Q: What chemical problem does this site pose for a binder?

A: The target, a lysozyme inhibitor LprI-like N-terminal domain-containing protein from Acinetobacter, offers a mostly helical surface where greasy side chains lie among acids and bases. A nanobody has to cover the former without burying the latter unpaired. Every structure and binding effect here is a computer prediction, not a measurement.

Q: The target sequence is: MMKKSLLILTLAMSSEIYAAQICAKSANSFEATECLDKEVKRLRTELNTIYKKVYKQTEARKELDTAQKSWSNYKDQQCGDFVSVDSGYSPSTMIFNLDCQVTLLKQRIEFLKSL

The starting nanobody is: QVQLVESGGGPVEAGGSLRLSCAASGRTSSIKAIAWFRQAPGKEREFLSVLHVKFGFTSIADSVKGRFTMSRDPAKITVYLQMNGLKPEDTAVYYCAALRTFGTFFDLEDEDVGDWGQGTQVTVSS

Here is the predicted structure of the unmutated complex.
Amino acid sequence: MMKKSLLILTLAMSSEIYAAQICAKSANSFEATECLDKEVKRLRTELNTIYKKVYKQTEARKELDTAQKSWSNYKDQQCGDFVSVDSGYSPSTMIFNLDCQVTLLKQRIEFLKSL
Amino acid sequence: QVQLVESGGGPVEAGGSLRLSCAASGRTSSIKAIAWFRQAPGKEREFLSVLHVKFGFTSIADSVKGRFTMSRDPAKITVYLQMNGLKPEDTAVYYCAALRTFGTFFDLEDEDVGDWGQGTQVTVSS
């Protein structure tokens, strides 16, 4: 789907190929779903680590907490609700959901690291 | 909000079987998945199984695969955990859990859960 920026190309392949690349050796859609499921959990851990670092360093803790909660809700709505309805709850919907989450988690992590 | 009530726990001898039930009420149409977790004394909560309602997909944790199976009432208001070949290390409080978002699909974590039941005690004697 989405266009790639020069920044994306320096860190990874295009967004579609990048997500598939980390799980590209999966033999079928079930294995791909399992692989992406694990990647989401790994990125949640990475996000938590960088979030805690920023939280300790900022005076704007309440504002950061509010922003993080809003971001988390947005992710659930965009990757969960929207993707599920748009994809009609097909077997591939789980892959689309997880790929969406990987994308948003990486973006959030990168932003928090820049602070 | 969703309310979950577990039942069917109790004492059982090693090698025995139990069937746990989870009855959901409230905004049950918002439920995306129903899961079973357990927590043994002094340990962290452990994922056991999940049934994804819209996808009709069930996943069982490796640690209990082959001994535990998850099923549901066709009316979608009650789910079950059939536990066979019980061992003393299966002694724990067993929790039913409801997911209200499409988070992850395998080996769920506490943060995936929107609503927890109160738990039911399973005690497996040697």

Numbering runs sequentially along each chain, and swaps are always in the binder. What does F102->Y/G103->Q do?

A: In CDR3, F102 lies against target G80, S84 and Y89, and its backbone hydrogen-bonds to N97. G103's backbone bonds to target Q101. Predicted binding is much weaker, with no reliable pose. Both swaps add polar bulk, but neither can be singled out.

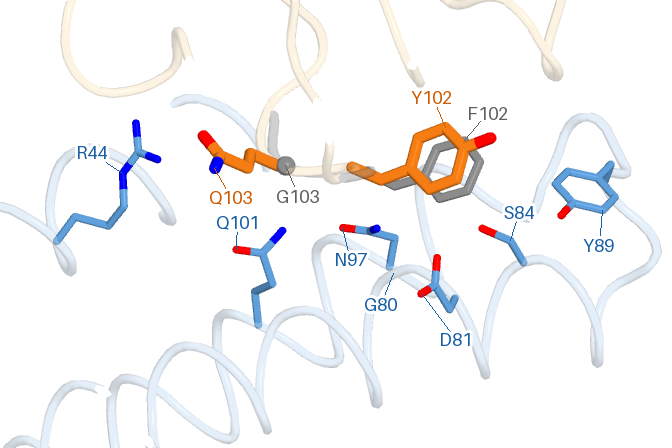
F102->Y/G103->Q near target G80, Y89 and Q101, with old side chains gray, new ones orange and target residues blue. The close-ups each come from a single predicted structure, whose polar contacts are dashed; some don't hold up in repeat predictions, and the text doesn't count them.

Q: And G103->L/T104->I?

A: G103 has that backbone bond, while T104 rests on target D37, V40 and K41. Predicted binding weakens sharply and no clear pose emerges. Greasy side chains may suit this charged stretch poorly.

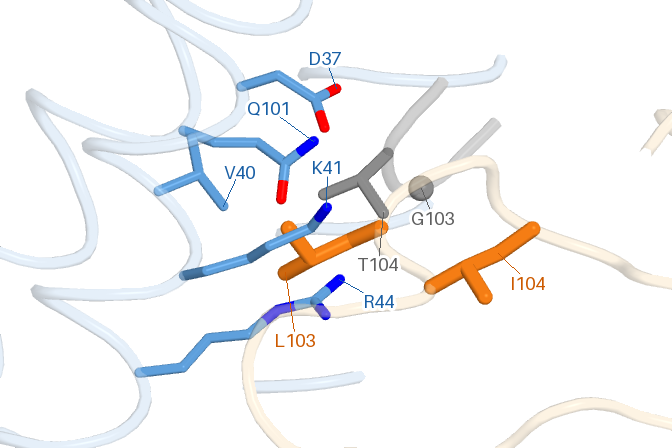
G103->L/T104->I beside target D37, V40, K41 and Q101.

Q: What about F105->M/D112->Q?

A: F105 covers target M94, N97 and L98, with a backbone bond to D37, and D112 forms a salt bridge with target R44. The mutant's predicted binding is far weaker, its placement uncertain. Losing either the flat ring or the charge could be responsible.

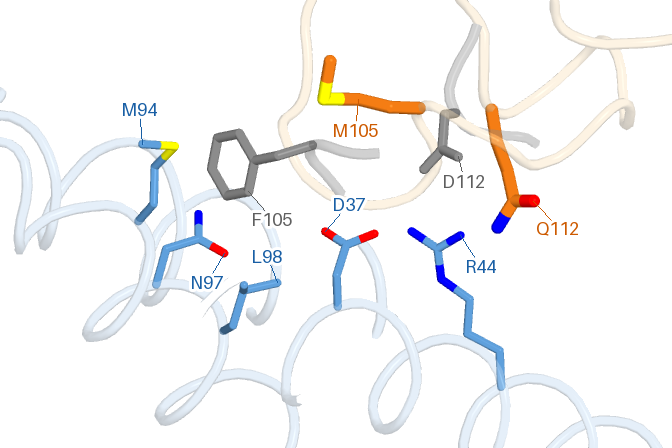
F105->M/D112->Q with target R44, M94 and L98.

Q: How does G103->A/T104->L/F106->Y fare?

A: Besides G103 and T104, this changes F106, which spans target F30, T33, E34 and D37 and bonds through its backbone to D37 and K41. Predicted binding is much weaker, without a dependable pose. The added bulk may crowd the loop.

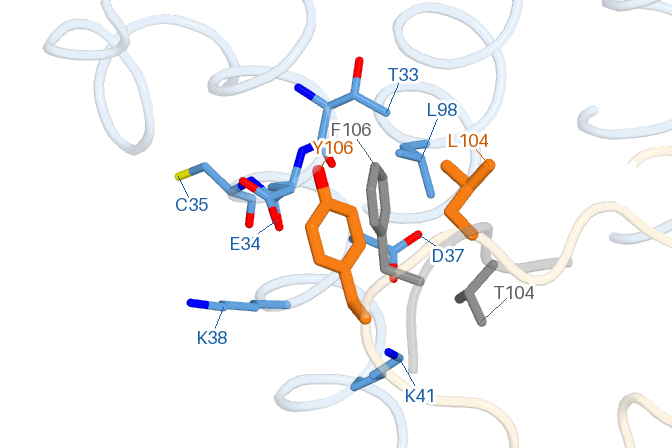
T104->L and F106->Y near target E34, D37 and K41.

Q: And F55->Y/F102->N/F106->Y?

A: F55, in CDR2, touches target Y89, T93 and M94, while F102 and F106 sit by target G80 and F30 respectively. Far weaker binding is predicted, and the pose is unresolved. Making these rings polar together plausibly costs hydrophobic contact.

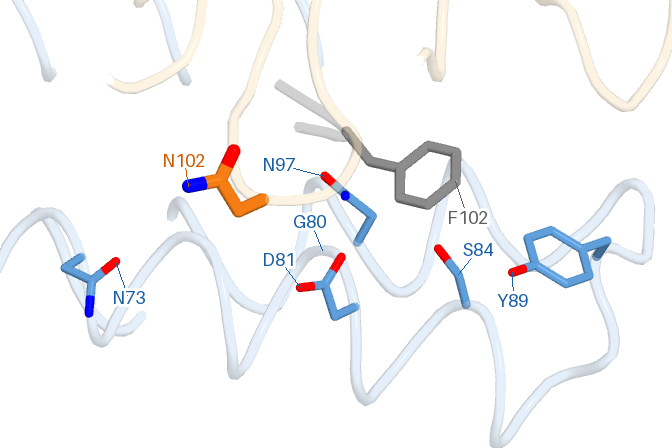
F102->N among target G80, S84 and Y89.

Q: What happens with T101->R/F106->G/E109->P?

A: Binder T101 touches target D76, F106 covers the target's F30 patch, and E109 lies along target K41 while pairing with R44. Predicted binding is much weaker, with no settled pose. Glycine removes a ring and proline constrains the backbone, so arginine's share is unclear.

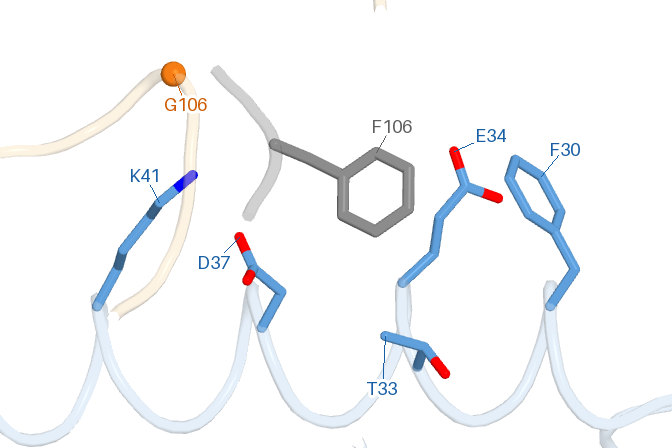
F106->G opposite target F30, T33 and E34.

Q: What about F102->S/F105->Y/F106->Y?

A: These CDR3 phenylalanines reach target Y89, M94 and F30 respectively. The prediction is far weaker binding and no trustworthy placement. Serine gives up surface, and the tyrosine hydroxyls may lack partners.

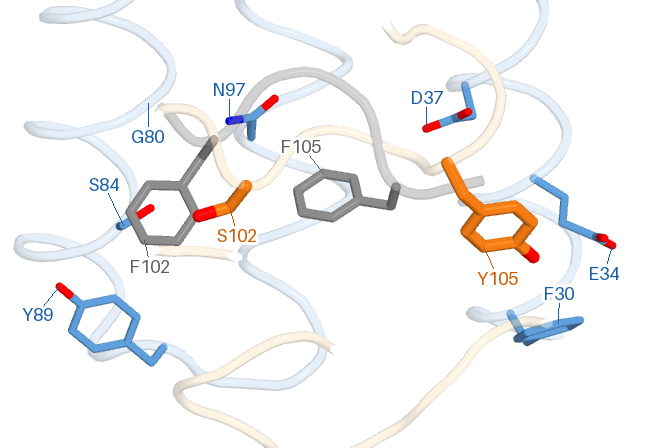
F102->S and F105->Y near target D37, G80 and N97.

Q: And F55->T/F102->S/D112->W?

A: Both phenylalanines touch target Y89, and D112 pairs with target R44. Predicted binding comes out much weaker, without a clear pose. Shrinking the rings while removing the acid probably sacrifices both packing and attraction.

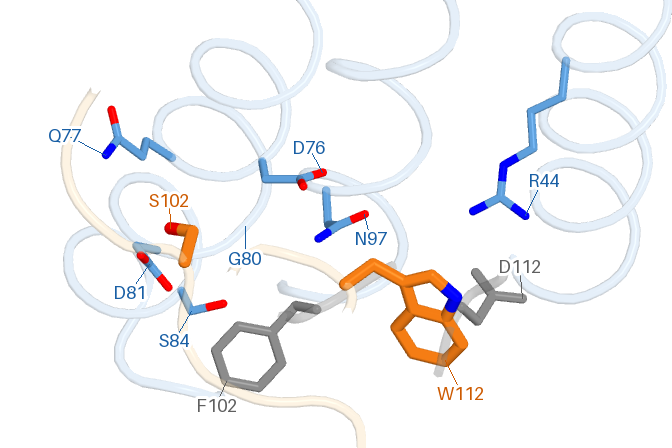
F102->S and D112->W with target R44, G80 and S84.

Q: What does F102->Y/F105->W do?

A: The original rings lie on either side of the contact with target N97, F102 toward G80 and F105 toward L98. Predicted binding is far weaker, and no pose is secure. Tryptophan may be too large here, though it is not tested alone.

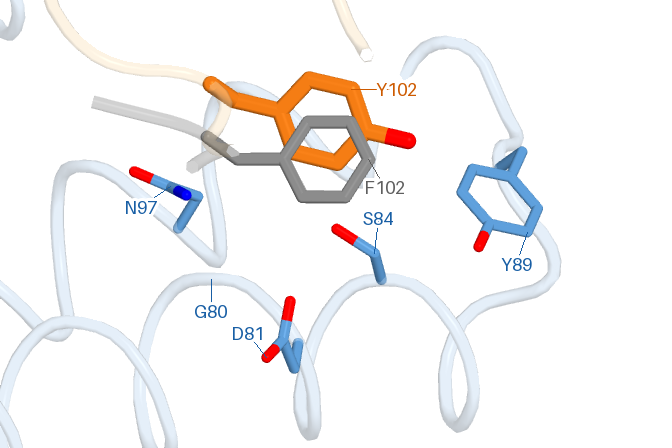
F102->Y beside target G80, S84 and Y89.

Q: And F102->H/G103->A?

A: These residues make backbone bonds to target N97 and Q101 respectively. Much weaker binding is predicted, with no dependable contacts to explain it. The starting nanobody is still the baseline.

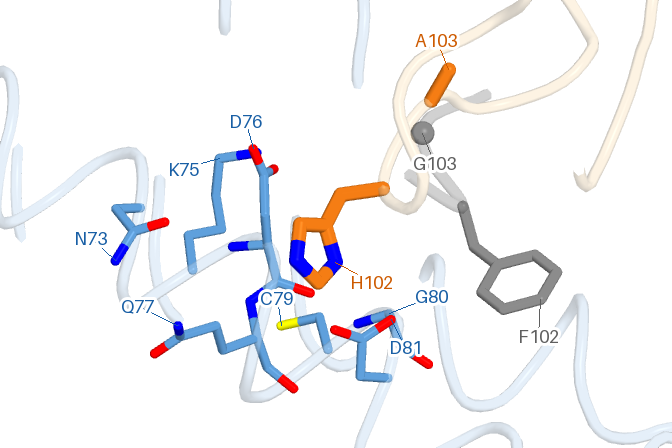
F102->H/G103->A near target D76, G80 and D81.

Q: How does L99->A/G103->Q fare?

A: L99, in CDR3, has no lasting target contact, and G103 offers only its backbone bond. Predicted binding is stronger, making this the baseline. Q103 keeps the bond to target Q101, leans on R44 and hydrogen-bonds to K75 and D76. Binder F57 gains target M94, and E109 switches its salt bridge from target R44 to K41. Binder F102 loses target S84, while D107 loses its backbone bond to target K41 and sits near the like-charged D37.

Glutamine's amide, both donor and acceptor, seems suited to these mixed charges. But the same swap accompanied weaker predicted binding alongside F102->Y, so context matters, and A99 may help the loop adjust.

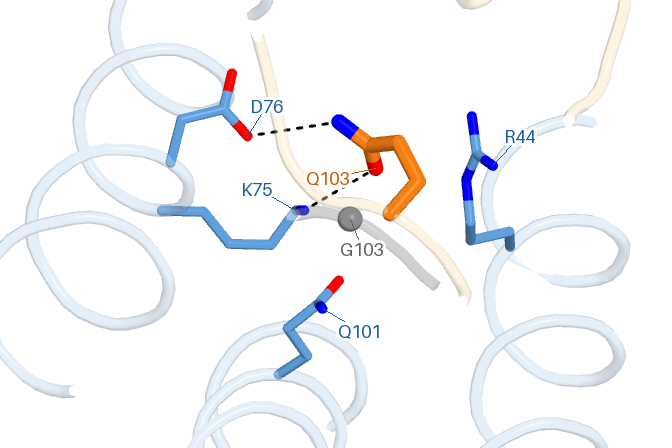
G103->Q with target R44, K75, D76 and Q101.

Q: What about T101->R/Q103->R?

A: Binder T101 touches target D76, and Q103 hydrogen-bonds to target K75 and D76. Predicted binding becomes far weaker, with no reliable pose. Although D76 could attract arginine, nearby target R44 and K75 may repel it.

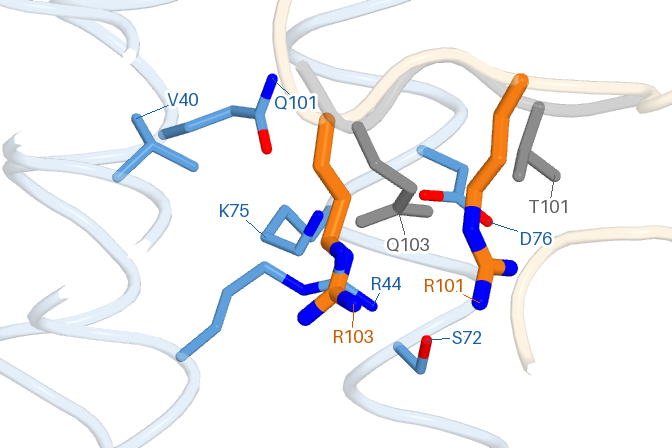
T101->R/Q103->R near target R44, K75 and D76.

Q: And T101->R/T104->H?

A: These threonines rest on target D76 and the D37, V40 and K41 stretch respectively. Predicted binding is much weaker and the placement uncertain. Every mutant carrying R101 fares this way, suggesting limited room, though other swaps always accompany it.

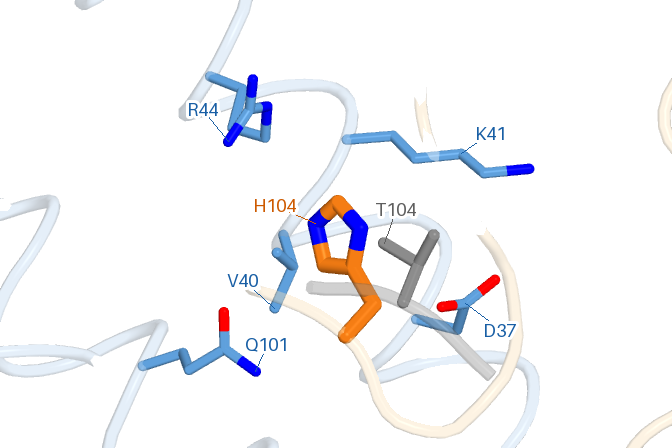
T104->H beside target D37, V40 and K41.

Q: What does G56->D/F102->Y do?

A: G56, in CDR2, makes no persistent contact, and F102 now rests on target G80. Stronger binding is predicted, and both swaps join the baseline. Y102 still lies on G80 and D56 has no steady partner, so contacts do not explain the gain. Tyrosine is evidently tolerated in this background, unlike in the earlier combinations.

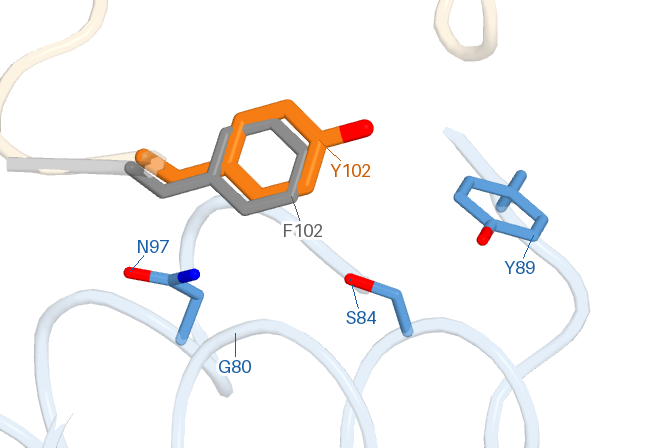
F102->Y with target G80, S84, Y89 and N97.

Q: And K32->N/F57->Y?

A: In the baseline, CDR1's K32 forms a salt bridge with target D81, and F57 contacts target M94. Predicted binding weakens greatly. N32 has no steady partner, and Y57 only grazes target F30. Binder Y102 gains a backbone bond to target Q101, but F106 loses its bond to target D37. The lost charge pair and methionine contact could both matter.

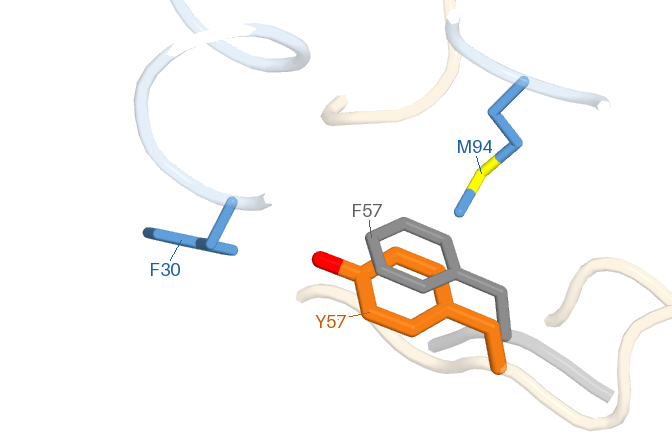
F57->Y near target F30 and M94.

Q: How about H52->W/F55->L/E109->L?

A: H52, in CDR2, has no regular contact, F55 touches target Y89, T93 and M94, and E109 pairs with target K41. Predicted binding is stronger, so all three carry forward. L55 retains Y89 and T93, L109 just brushes K41 and R44, and W52 makes no steady contact. Fewer contacts cannot explain a gain; tryptophan might help shape the loops.

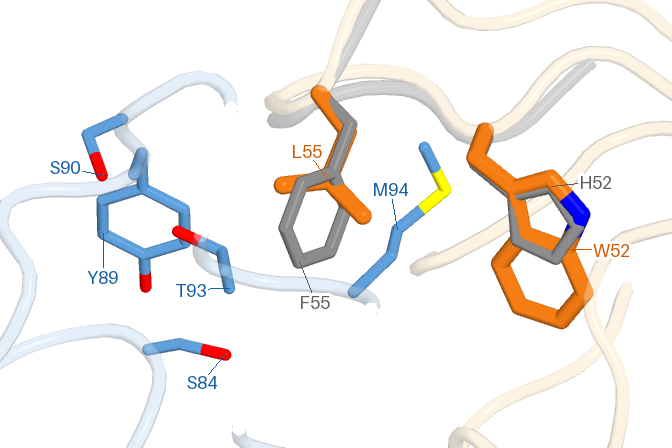
H52->W and F55->L near target Y89, T93 and M94.

Q: What happens with L55->E/T101->A/F106->I?

A: L55 sits on target Y89 and T93, binder T101 on target D76, and F106 on target F30, T33, E34 and D37. Weaker binding is predicted, so the baseline stays. I106 keeps those contacts, but E55 shifts to target M94 and A101 hardly reaches D76. Binder F57 gains target F30, and L109 replaces D107 in packing against target K41, while E111 loses its salt bridge to target R44. That loss and an acid beside methionine are plausible costs.

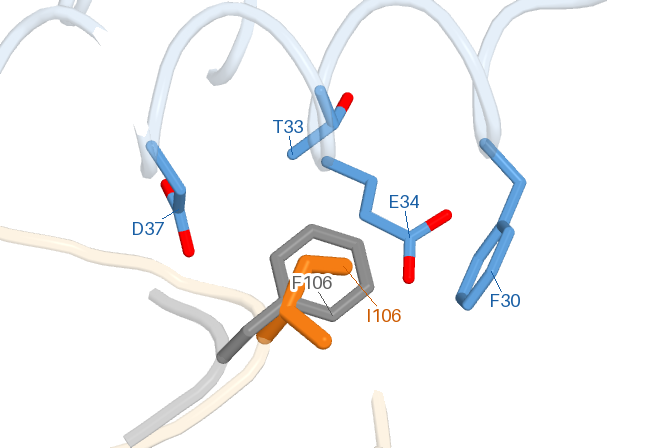
F106->I against target F30, T33, E34 and D37.

Q: Which design is best overall?

A: The one carrying H52->W/F55->L/G56->D/L99->A/F102->Y/G103->Q/E109->L. Its predicted binding is far stronger than the starting nanobody's, with a confidently modelled interface.

Its sequence is: QVQLVESGGGPVEAGGSLRLSCAASGRTSSIKAIAWFRQAPGKEREFLSVLWVKLDFTSIADSVKGRFTMSRDPAKITVYLQMNGLKPEDTAVYYCAAARTYQTFFDLLDEDVGDWGQGTQVTVSS

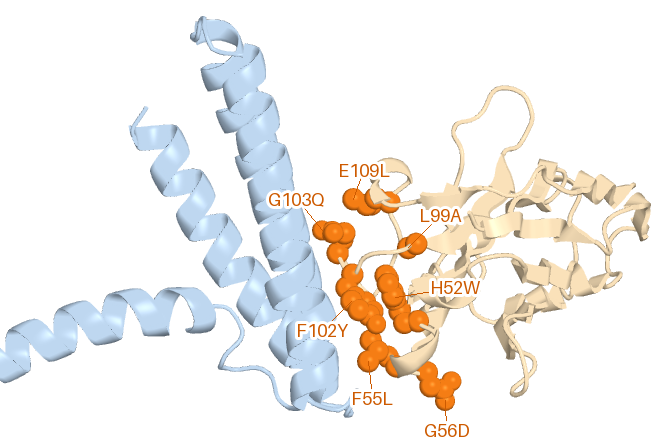
The final complex, with the target pale blue, the binder pale orange and side chains that differ from the start as orange spheres.

Q: What does this target want from a binder?

A: The predictions favor a CDR3 that mixes hydrophobic cover with polar bonds. Binder F105 covers target M94, N97 and L98, F106 covers the target's F30 patch, and both bond to D37 through their backbones. An aromatic ring at binder 102 lies on target G80, flanked by a small threonine at 101 and a glutamine at 103 that bonds to target K75, D76 and Q101. Another threonine at 104 meets target D37 and K41.

Around that core, the predictions favor nonpolar binder residues at 55 and 57, facing target Y89, T93 and M94. They also favor matched charges: binder K32 with target D81, D107 with target K41, and E111 and D112 with target R44. The acid at binder 109 appears dispensable.

They disfavor combinations that put arginine at binder 101 or 103, enlarge 104, replace F105, make 55 or 106 polar, or remove the charge at 32 or 112. No swap is tested alone, so these preferences are inferences, and positions 102 and 103 show how much the same swap can depend on its company.